# A nanobody and a bacterial FkbM domain protein, one mutation at a time

Our starting design was a nanobody of 126 residues, which sat against its target mainly through its CDR3 loop, with some help from CDR2. The target was a bacterial methyltransferase FkbM domain-containing protein, possibly just one domain of it.

Target sequence: MSFSALFRRYRALSEEDKAYYRRRFVDLKIHARSSFSQFGEDSNVMELFRTIGKRNITYIDIGANDPVIHSNTYLFYREGASGLLVDANPNICKRLRAKRPRDTVMQRGIAAQSSAPMKLSVMDLDGLSSLRPEWSERLNEEGIAHKVSEIEVPVFGINETLKEFGRTQIDFVSLDIEGLDFEVASAWDFDLYRPQLFCIETGTVTKSQHVKNTDFYELMHSRGYAPLFETFANTIFQDLHLS

Starting nanobody: EVQLVESGGGLVQPGGSLRLSCAASGRTLSDYAMAWFRQAPGQEREFVAGILWYSDKPLYADSVRGRFTNSRDNSKNTLYLQMNSLRAEDTAVYYCAARRIVLVYNNKFYGPVDYWGQGTLVTVSS

Computed backbone of the complex, before any changes:
């Protein structure tokens, strides 16, 4: 079972600290009946889309990982939607294709620009694999996960990947690729591919303190997006569509 | 729990000005999107102006844009509405509101109001 490093750090908190963060962040109206995401991101996004009358949404899941467990997009898939799933790990992509046959699955690393193949550090926890060696070294030093192998994977730019997918009407994006999220979001062509809601992992724990990475807030603001709500791990940004 | 208390309402002549204040307690205004609504007799409450919790850029209903200025002072935990060039149709009870989530879609705002103030009456009459 694959987990994000941030989710593992959340689970290690005392019950008092967990309660503090649940109160600190939006106490989302999670309808207790269904959620597959780490902190109820999927249920809350679904409810917001229902509120504005959107059904059969198109999603993009960059760093998709497990097809069901802790997925930000499986809830929409289960309700009949489809979209793009991207993961660099070929074994994860095999599972994605088997479990989510209506989705388009692309096995590739995602970067700001396409490049030659790069080495993926495969961790004993699949969801923590990264193209950045210092990321895997940090996880190993912290005792969170250990590198078990390296494989070469193709690397494509985000905009080339979006063009290849071929849908410009995009409702929801989940971006969670260990160590390259800011570079990919910075390179994203919002003039052509402008999702209504954009979920980015903004939470981090440094030196025992949870913080939000404000660089993402500044970036998304410069693109006409604003925070809609936050979870421990993520910020869901909304397109304001203000003239 | 958030408590909101409006003040500054009163009687004013057309073309005049008023400044409304909303003092918040319990939690800081920086945790919420803050808004002003108004309700004229026999009418539904309507949105007037708002400020999102991550930004000082205010949003306005078309009927008040250019005449009203919404601002906040986080050090005093207070939201302000400066109302200029007042008209008879601005007569209403004005409510301060705090909202955790505000979805913006097709130039409309969606989401519940989590806390309301008690209201302050503004009367514009010659």
């Amino acid at each position: 079972m694959s987990f994000s490093a941030l989710f593992r750090r959340y689970r290690a908190l005392s019950e008092e600290d967990k309660a503090y963060y649940r109160r600190r962040f939006v106490d989302l109206k999670i309808h207790a009946r269904s959620s597959f995401s780490q902190f109820g991101e999927d249920s809350n996004v679904m409810e917001l889309f229902r509120t504005i009358g959107k059904r059969n949404i198109t999603y993009i899941d960059i760093g998709a990982n497990d097809p069901v467990i802790h997925s930000n997009t499986y809830l929409f898939y289960r309700e009949g939607a489809s979209g793009l799933l991207v993961d660099a790990n070929p074994n994860i992509c095999k599972r994605l294709r088997a479990k989510r046959p209506r989705d388009t699955v692309m096995q590739r690393g995602i970067a700001a620009q396409s490049s030659a193949p790069m080495k993926l550090s495969v961790m004993d926890l699949d969801g923590l694999s990264s193209l950045r060696p210092e990321w895997s070294e940090r996880l190993n030093e912290e005792g969170i996960a250990h590198k078990v192998s390296e494989i070469e994977v193709p690397v494509f730019g985000i905009n080339e990947t979006l063009k290849e997918f071929g849908r410009t009407q995009i409702d929801f994006v989940s971006l969670d690729i260990e160590g390259l999220d800011f570079e990919v979001a910075s390179a994203w062509d919002f003039d052509l591919y402008r999702p209504q809601l954009f979920c980015i992992e903004t939470g981090t724990v440094t030196k025992s303190q949870h913080v939000k990475n404000t660089d993402f807030y500044e970036l998304m603001h410069s693109r006409g997006y604003a925070p809609l709500f936050e979870t421990f791990a993520n910020t869901i940004f909304q397109d304001l569509h203000l003239s | 729990e958030v408590q909101l208390v409006e003040s500054g309402g009163g009687l004013v002549q057309p073309g005049g000005s008023l400044r409304l204040s909303c003092a918040a307690s319990g939690r800081t205004l920086s945790d919420y999107a803050m808004a002003w609504f108004r309700q004229a007799p026999g009418q539904e409450r309507e949105f007037v102006a708002g400020i999102l919790w991550y930004s000082d850029k205010p949003l306005y209903a078309d009927s008040v844009r250019g005449r009203f200025t919404n601002s906040r002072d986080n050090s005093k935990n207070t939201l302000y509405l400066q109302m200029n060039s007042l008209r008879a149709e601005d007569t209403a009870v004005y409510y301060c509101a705090a909202r955790r989530i505000v979805l913006v879609y097709n130039n409309k705002f969606y989401g519940p109001v989590d806390y309301w103030g008690q209201g302050t009456l503004v009367t514009v009459s010659s």

Every structure and outcome you will meet here was computed, and experiments might tell a different story. Residues are numbered sequentially along each chain, without an antibody numbering scheme.

In CDR3, Ile101 and Leu103 rested on a hydrophobic patch made by the target's Leu48, Ile52, Leu228 and Phe229. Val102 and Val104 made backbone hydrogen bonds to the target's Gln238. The nanobody's Tyr105 and Tyr110 both leaned on target Ile52, while in CDR2, Trp53 and Tyr54 met target Pro227.

Each step made one mutation in the best design so far, which we will call the reference.

## Leucine 103 to isoleucine

We began with leucine 103 to isoleucine, which was inferior to the reference by the score. Leu103 had nestled among the target's Leu48, Ile52 and Leu228, and the variant could not be placed with confidence. Isoleucine is just as large and as greasy, but it branches closer to the backbone. That suggests the patch cared about shape as well as hydrophobicity. Leucine stayed.

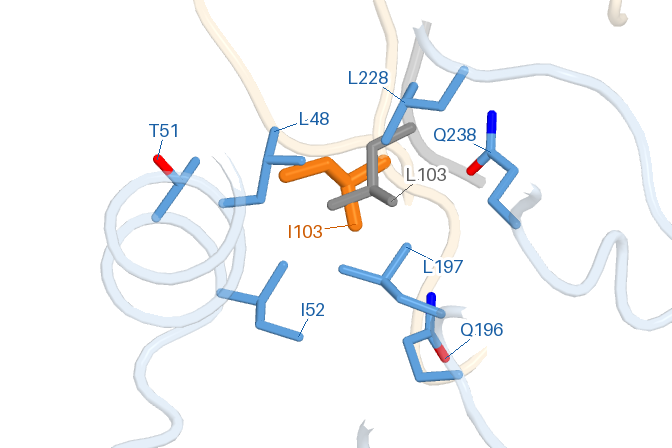
Leucine 103 (gray) to isoleucine (orange), with target residues in blue, including Leu48, Ile52 and Leu228. Here and below, any dashes link polar atoms that lie close in one sampled model; the text goes by what most predictions agree on, which may be fewer bonds.

## Tyrosine 54 to asparagine

In CDR2, tyrosine 54 to asparagine gave an inferior score. The tyrosine had lain against the target's Ala226 and Pro227, and without it the pose became uncertain. Aromatic rings stack well on proline, and a short polar amide probably could not cover the same surface. The reference kept its tyrosine.

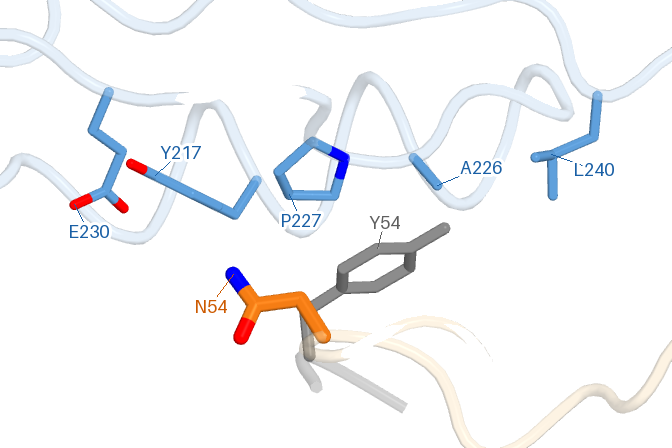
Tyrosine 54 to asparagine, shown with target residues including Tyr217, Ala226 and Pro227.

## Arginine 100 to glutamine

Arginine 100 to glutamine, in CDR3, left the score about level. Arg100 had only grazed the target's Arg23, Arg24 and Leu228. Glutamine found no lasting partner, and the nanobody shifted on the target. The arginine seemed to contribute little at this stage, though the shift made the comparison harder to read. The mutation was not kept.

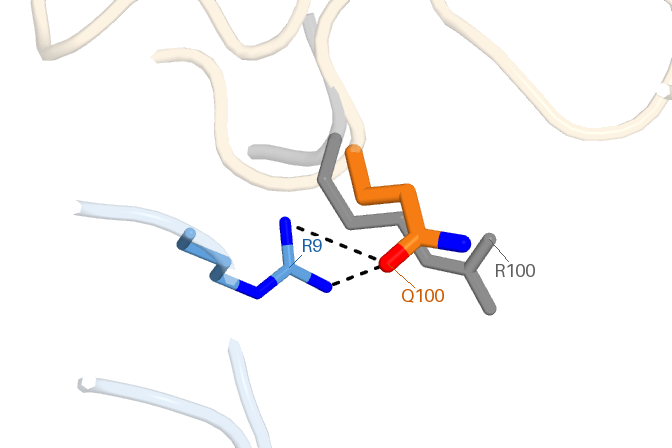
Arginine 100 to glutamine, with the old nanobody laid onto the new pose and target Arg9 drawn.

## Leucine 103 to tyrosine

By the score, leucine 103 to tyrosine was far inferior. In place of leucine's fit against target Leu48, Ile52 and Leu228, we had no trustworthy pose. A long ring with a polar tip was probably too much for that spot. Taken with isoleucine, this pointed to a site that was particular about both size and branching, and Leu103 remained.

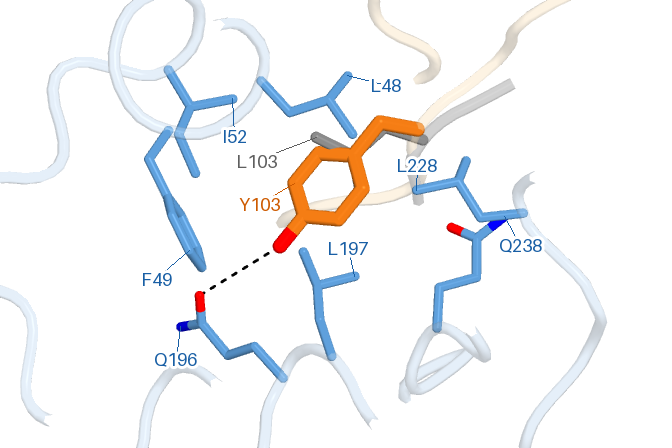
Leucine 103 to tyrosine, among target residues including Leu48, Phe49, Ile52 and Leu228.

## Lysine 57 to tyrosine

Lysine 57 to tyrosine, in CDR2, proved superior by the score. The lysine had made no consistent contact, whereas the tyrosine settled against the target's Leu240 and Leu242. Nearby, the nanobody's Tyr54 exchanged target Ala226 for Tyr217. The likely benefit was that a flat, largely nonpolar ring covered two leucines that a flexible, charged side chain had left unused. This design became the reference.

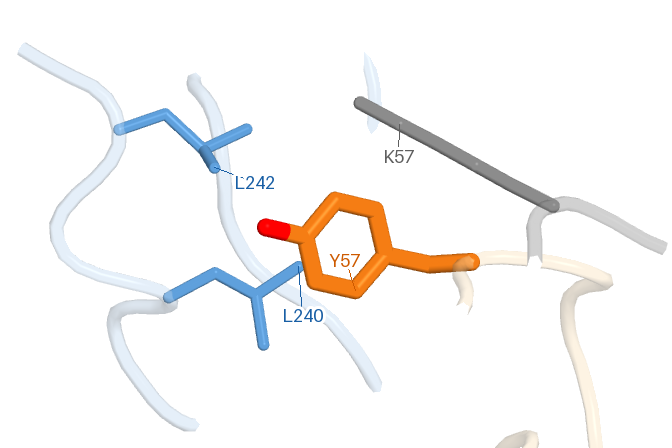
Lysine 57 to tyrosine, beside the target's Leu240 and Leu242.

## Serine 55 to glycine

With serine 55 to glycine, the score hardly moved. Neither residue held a contact with the target. Glycine gives a loop more freedom, but that brought CDR2 no evident gain or cost, so we carried on with serine.

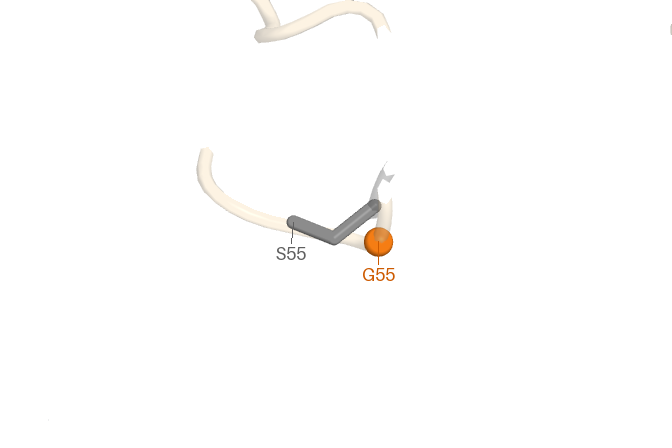
Serine 55 to glycine, with no target residue near enough to draw.

## Valine 102 to glutamine

Valine 102 to glutamine also scored on a par with the reference. Both residues made the backbone hydrogen bond to target Gln238. A bond made by the main chain can survive a change of side chain, which probably explains why a longer, polar residue was tolerated. Valine was retained.

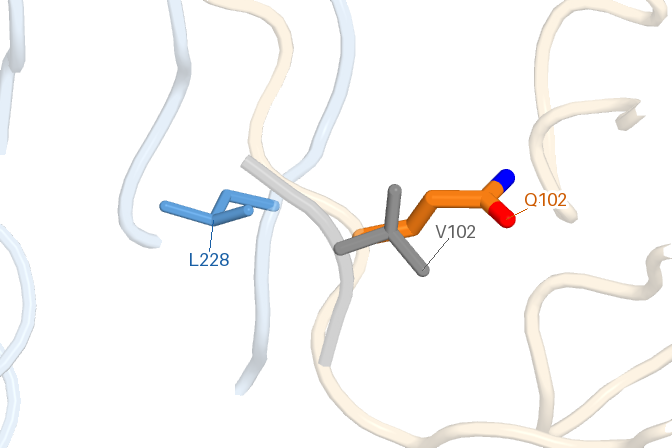
Valine 102 to glutamine, with the target's Leu228.

## Arginine 100 to tyrosine

Arginine 100 to tyrosine came out far inferior by the score. Arg100 had sat close to the target's Arg24, so you might have expected that removing one of two positive charges would help. Yet the variant had no reliable pose. Perhaps the loop, as it sat in this reference, could not accommodate a rigid ring, but the contacts did not settle that. The reference stood.

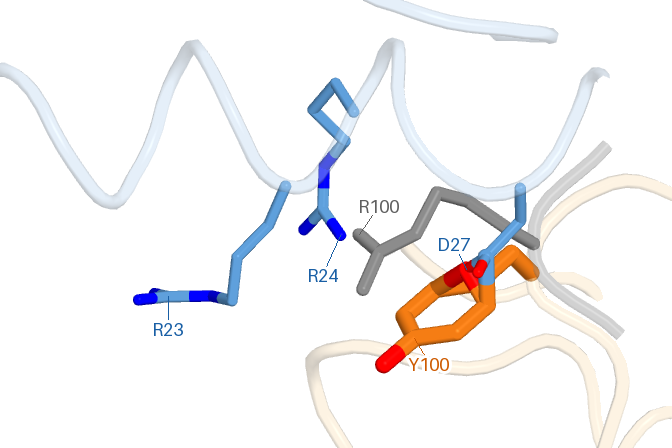
Arginine 100 to tyrosine, near the target's Arg23, Arg24 and Asp27.

## Alanine 33 to asparagine

Alanine 33 to asparagine, in CDR1, made a design far superior by the score. Neither residue kept any contact with the target, and the changes all appeared elsewhere. The nanobody's Tyr54 reached target His221, and its Arg100 gained a hydrogen bond to the backbone of target Arg24. The nanobody's Arg27 no longer sat near the like charge of target Arg23, while Trp53 lost touch with target Glu230.

Asparagine may have adjusted how the loops sat together, though that is only an inference. This was our new reference.

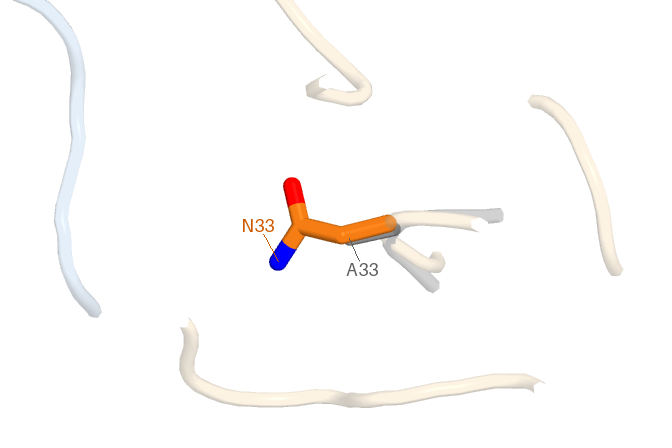
Alanine 33 to asparagine, with no target residue within drawing distance.

## Tyrosine 54 to aspartate

The score for tyrosine 54 to aspartate was far inferior. By now the ring lay against the target's Tyr217, His221 and Pro227, and with aspartate the model could not settle on a pose. As with asparagine, losing the broad aromatic surface was the likely cause. A negative charge near target Glu218 may have added to the cost. Tyr54 stayed.

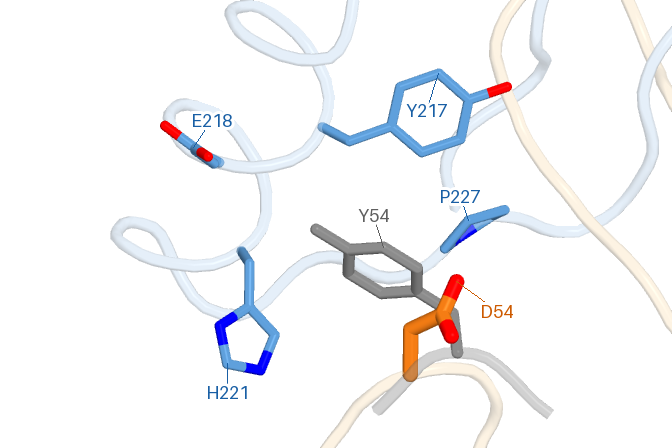
Tyrosine 54 to aspartate, with the variant laid onto the earlier design's pose beside target Tyr217, Glu218, His221 and Pro227.

## Arginine 100 to tyrosine, alongside Asn33

Arginine 100 to tyrosine came up again, now with Asn33 present, and scored about even with the reference. Arg100 had hydrogen bonded to the backbone of target Arg23 and Arg24, while sitting near the latter's positive charge. The tyrosine lay against target Arg24, Asp27, Leu28 and Phe229, and hydrogen bonded to Arg24 and the backbone of Glu230. The nanobody's Tyr32 also gained a hydrogen bond to target Asp27.

Notice that all those new contacts bought no advantage, perhaps because they only made up for what arginine had provided. Notice too how differently the same mutation fared once position 33 had changed. Arginine was kept.

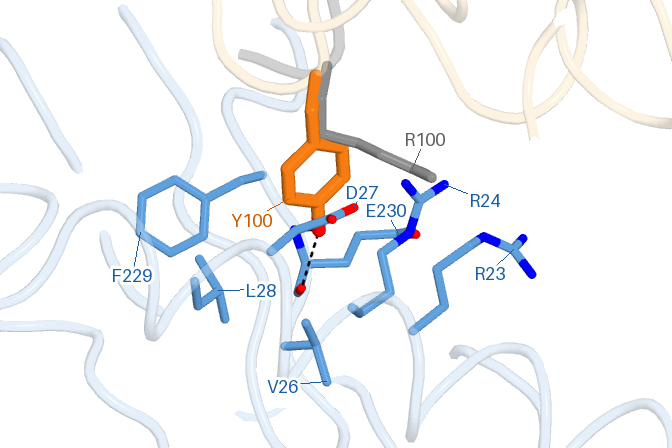
Arginine 100 to tyrosine, among target residues including Arg24, Asp27, Leu28, Phe229 and Glu230.

## Tyrosine 105 to leucine

Further along CDR3, tyrosine 105 to leucine was far inferior by the score. Tyr105 had spanned the target's Ile52 and Gln196. Leucine held on to Ile52 and touched His241, but lost Gln196. Meanwhile the nanobody's Tyr110 came away from target Thr51 and Ile52. The ring had apparently helped seat that whole stretch of the loop, so a smaller hydrophobic residue was not enough. The mutation was dropped.

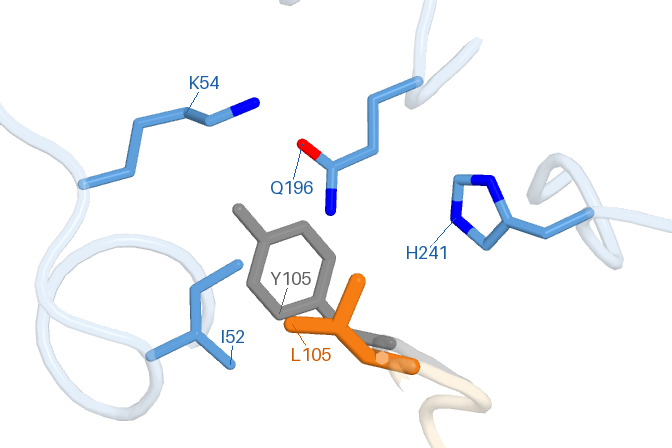
Tyrosine 105 to leucine, with the target's Ile52, Lys54, Gln196 and His241.

## Proline 58 to threonine

A superior score followed proline 58 to threonine, in CDR2. Neither residue engaged the target, and the one change noted was that the nanobody's Arg100 no longer lay near the positive charge of target Arg24. Releasing proline's constraint beside Tyr57 may have let the loop sit more comfortably, but the contacts did not establish the cause. The reference now carried Thr58.

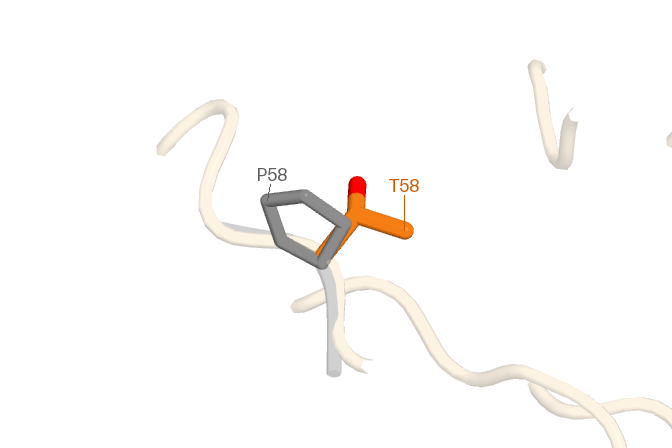
Proline 58 to threonine, with no target residue close enough to show.

## Tyrosine 105 to threonine

Tyrosine 105 to threonine produced a far inferior score. The tyrosine's contacts with target Ile52 and Gln196 gave way to an uncertain pose. Threonine is shorter than leucine and more polar, so it was presumably no better able to bridge those residues. The reference was unchanged.

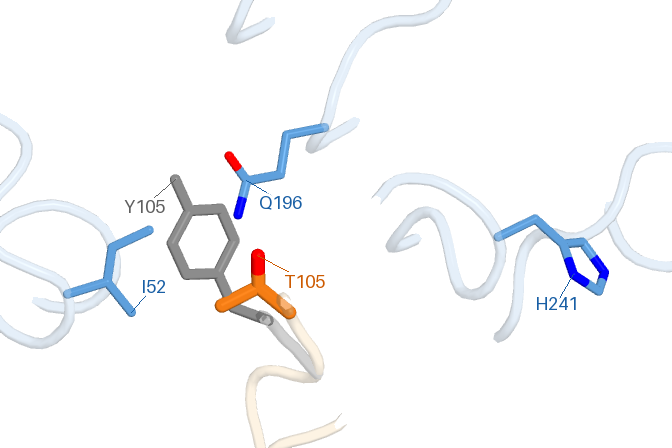
Tyrosine 105 to threonine, near the target's Ile52, Gln196 and His241.

## Tyrosine 105 to tryptophan

Tyrosine 105 to tryptophan roughly matched the reference by the score. Tryptophan preserved the contacts with target Ile52 and Gln196 and added Lys54 and His241, while the nanobody's Arg100 lost contact with target Val26. Set beside leucine and threonine, this suggested that the position needed a large aromatic ring, with no further reward for the bigger one. Tyrosine stayed.

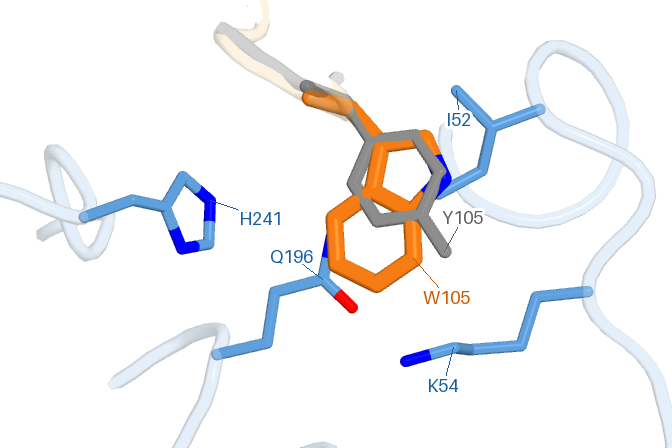
Tyrosine 105 to tryptophan, with the target's Ile52, Lys54, Gln196 and His241.

## The design with Asn33, Tyr57 and Thr58

The best design overall carried three mutations: lysine 57 to tyrosine, alanine 33 to asparagine and proline 58 to threonine. It was far superior to the start by the score, and its interface was predicted with confidence.

Final nanobody: EVQLVESGGGLVQPGGSLRLSCAASGRTLSDYNMAWFRQAPGQEREFVAGILWYSDYTLYADSVRGRFTNSRDNSKNTLYLQMNSLRAEDTAVYYCAARRIVLVYNNKFYGPVDYWGQGTLVTVSS

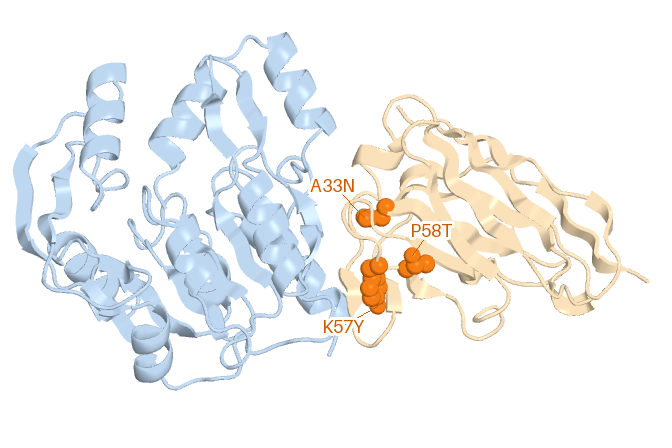
The final complex, with the target in pale blue, the nanobody in pale orange and the side chains that differ from the start as orange spheres.

So what did this target want? The predictions favored a hydrophobic CDR3 core, with Ile101 and Leu103 covering the target's patch around Leu48 and Leu228. Beside them, Val102 and Val104 made backbone hydrogen bonds to target Gln238, and position 102 tolerated a polar side chain.

Around that core, the predictions favored aromatic rings: tyrosine or tryptophan at 105 across target Ile52 and Gln196, Tyr54 against target Tyr217, His221 and Pro227, and Tyr57 over target Leu240 and Leu242. Trp53 and Tyr110 also sat in the interface, though neither was varied. Away from direct contact, Asn33 and Thr58 were preferred, probably for their effect on the loops.

The mutations to avoid, by these predictions, were isoleucine or tyrosine at 103, short polar or acidic residues at 54, and smaller, nonaromatic residues at 105. Tyrosine at 100 was costly or neutral depending on the rest of the nanobody, and its extra contacts never made for a better predicted design.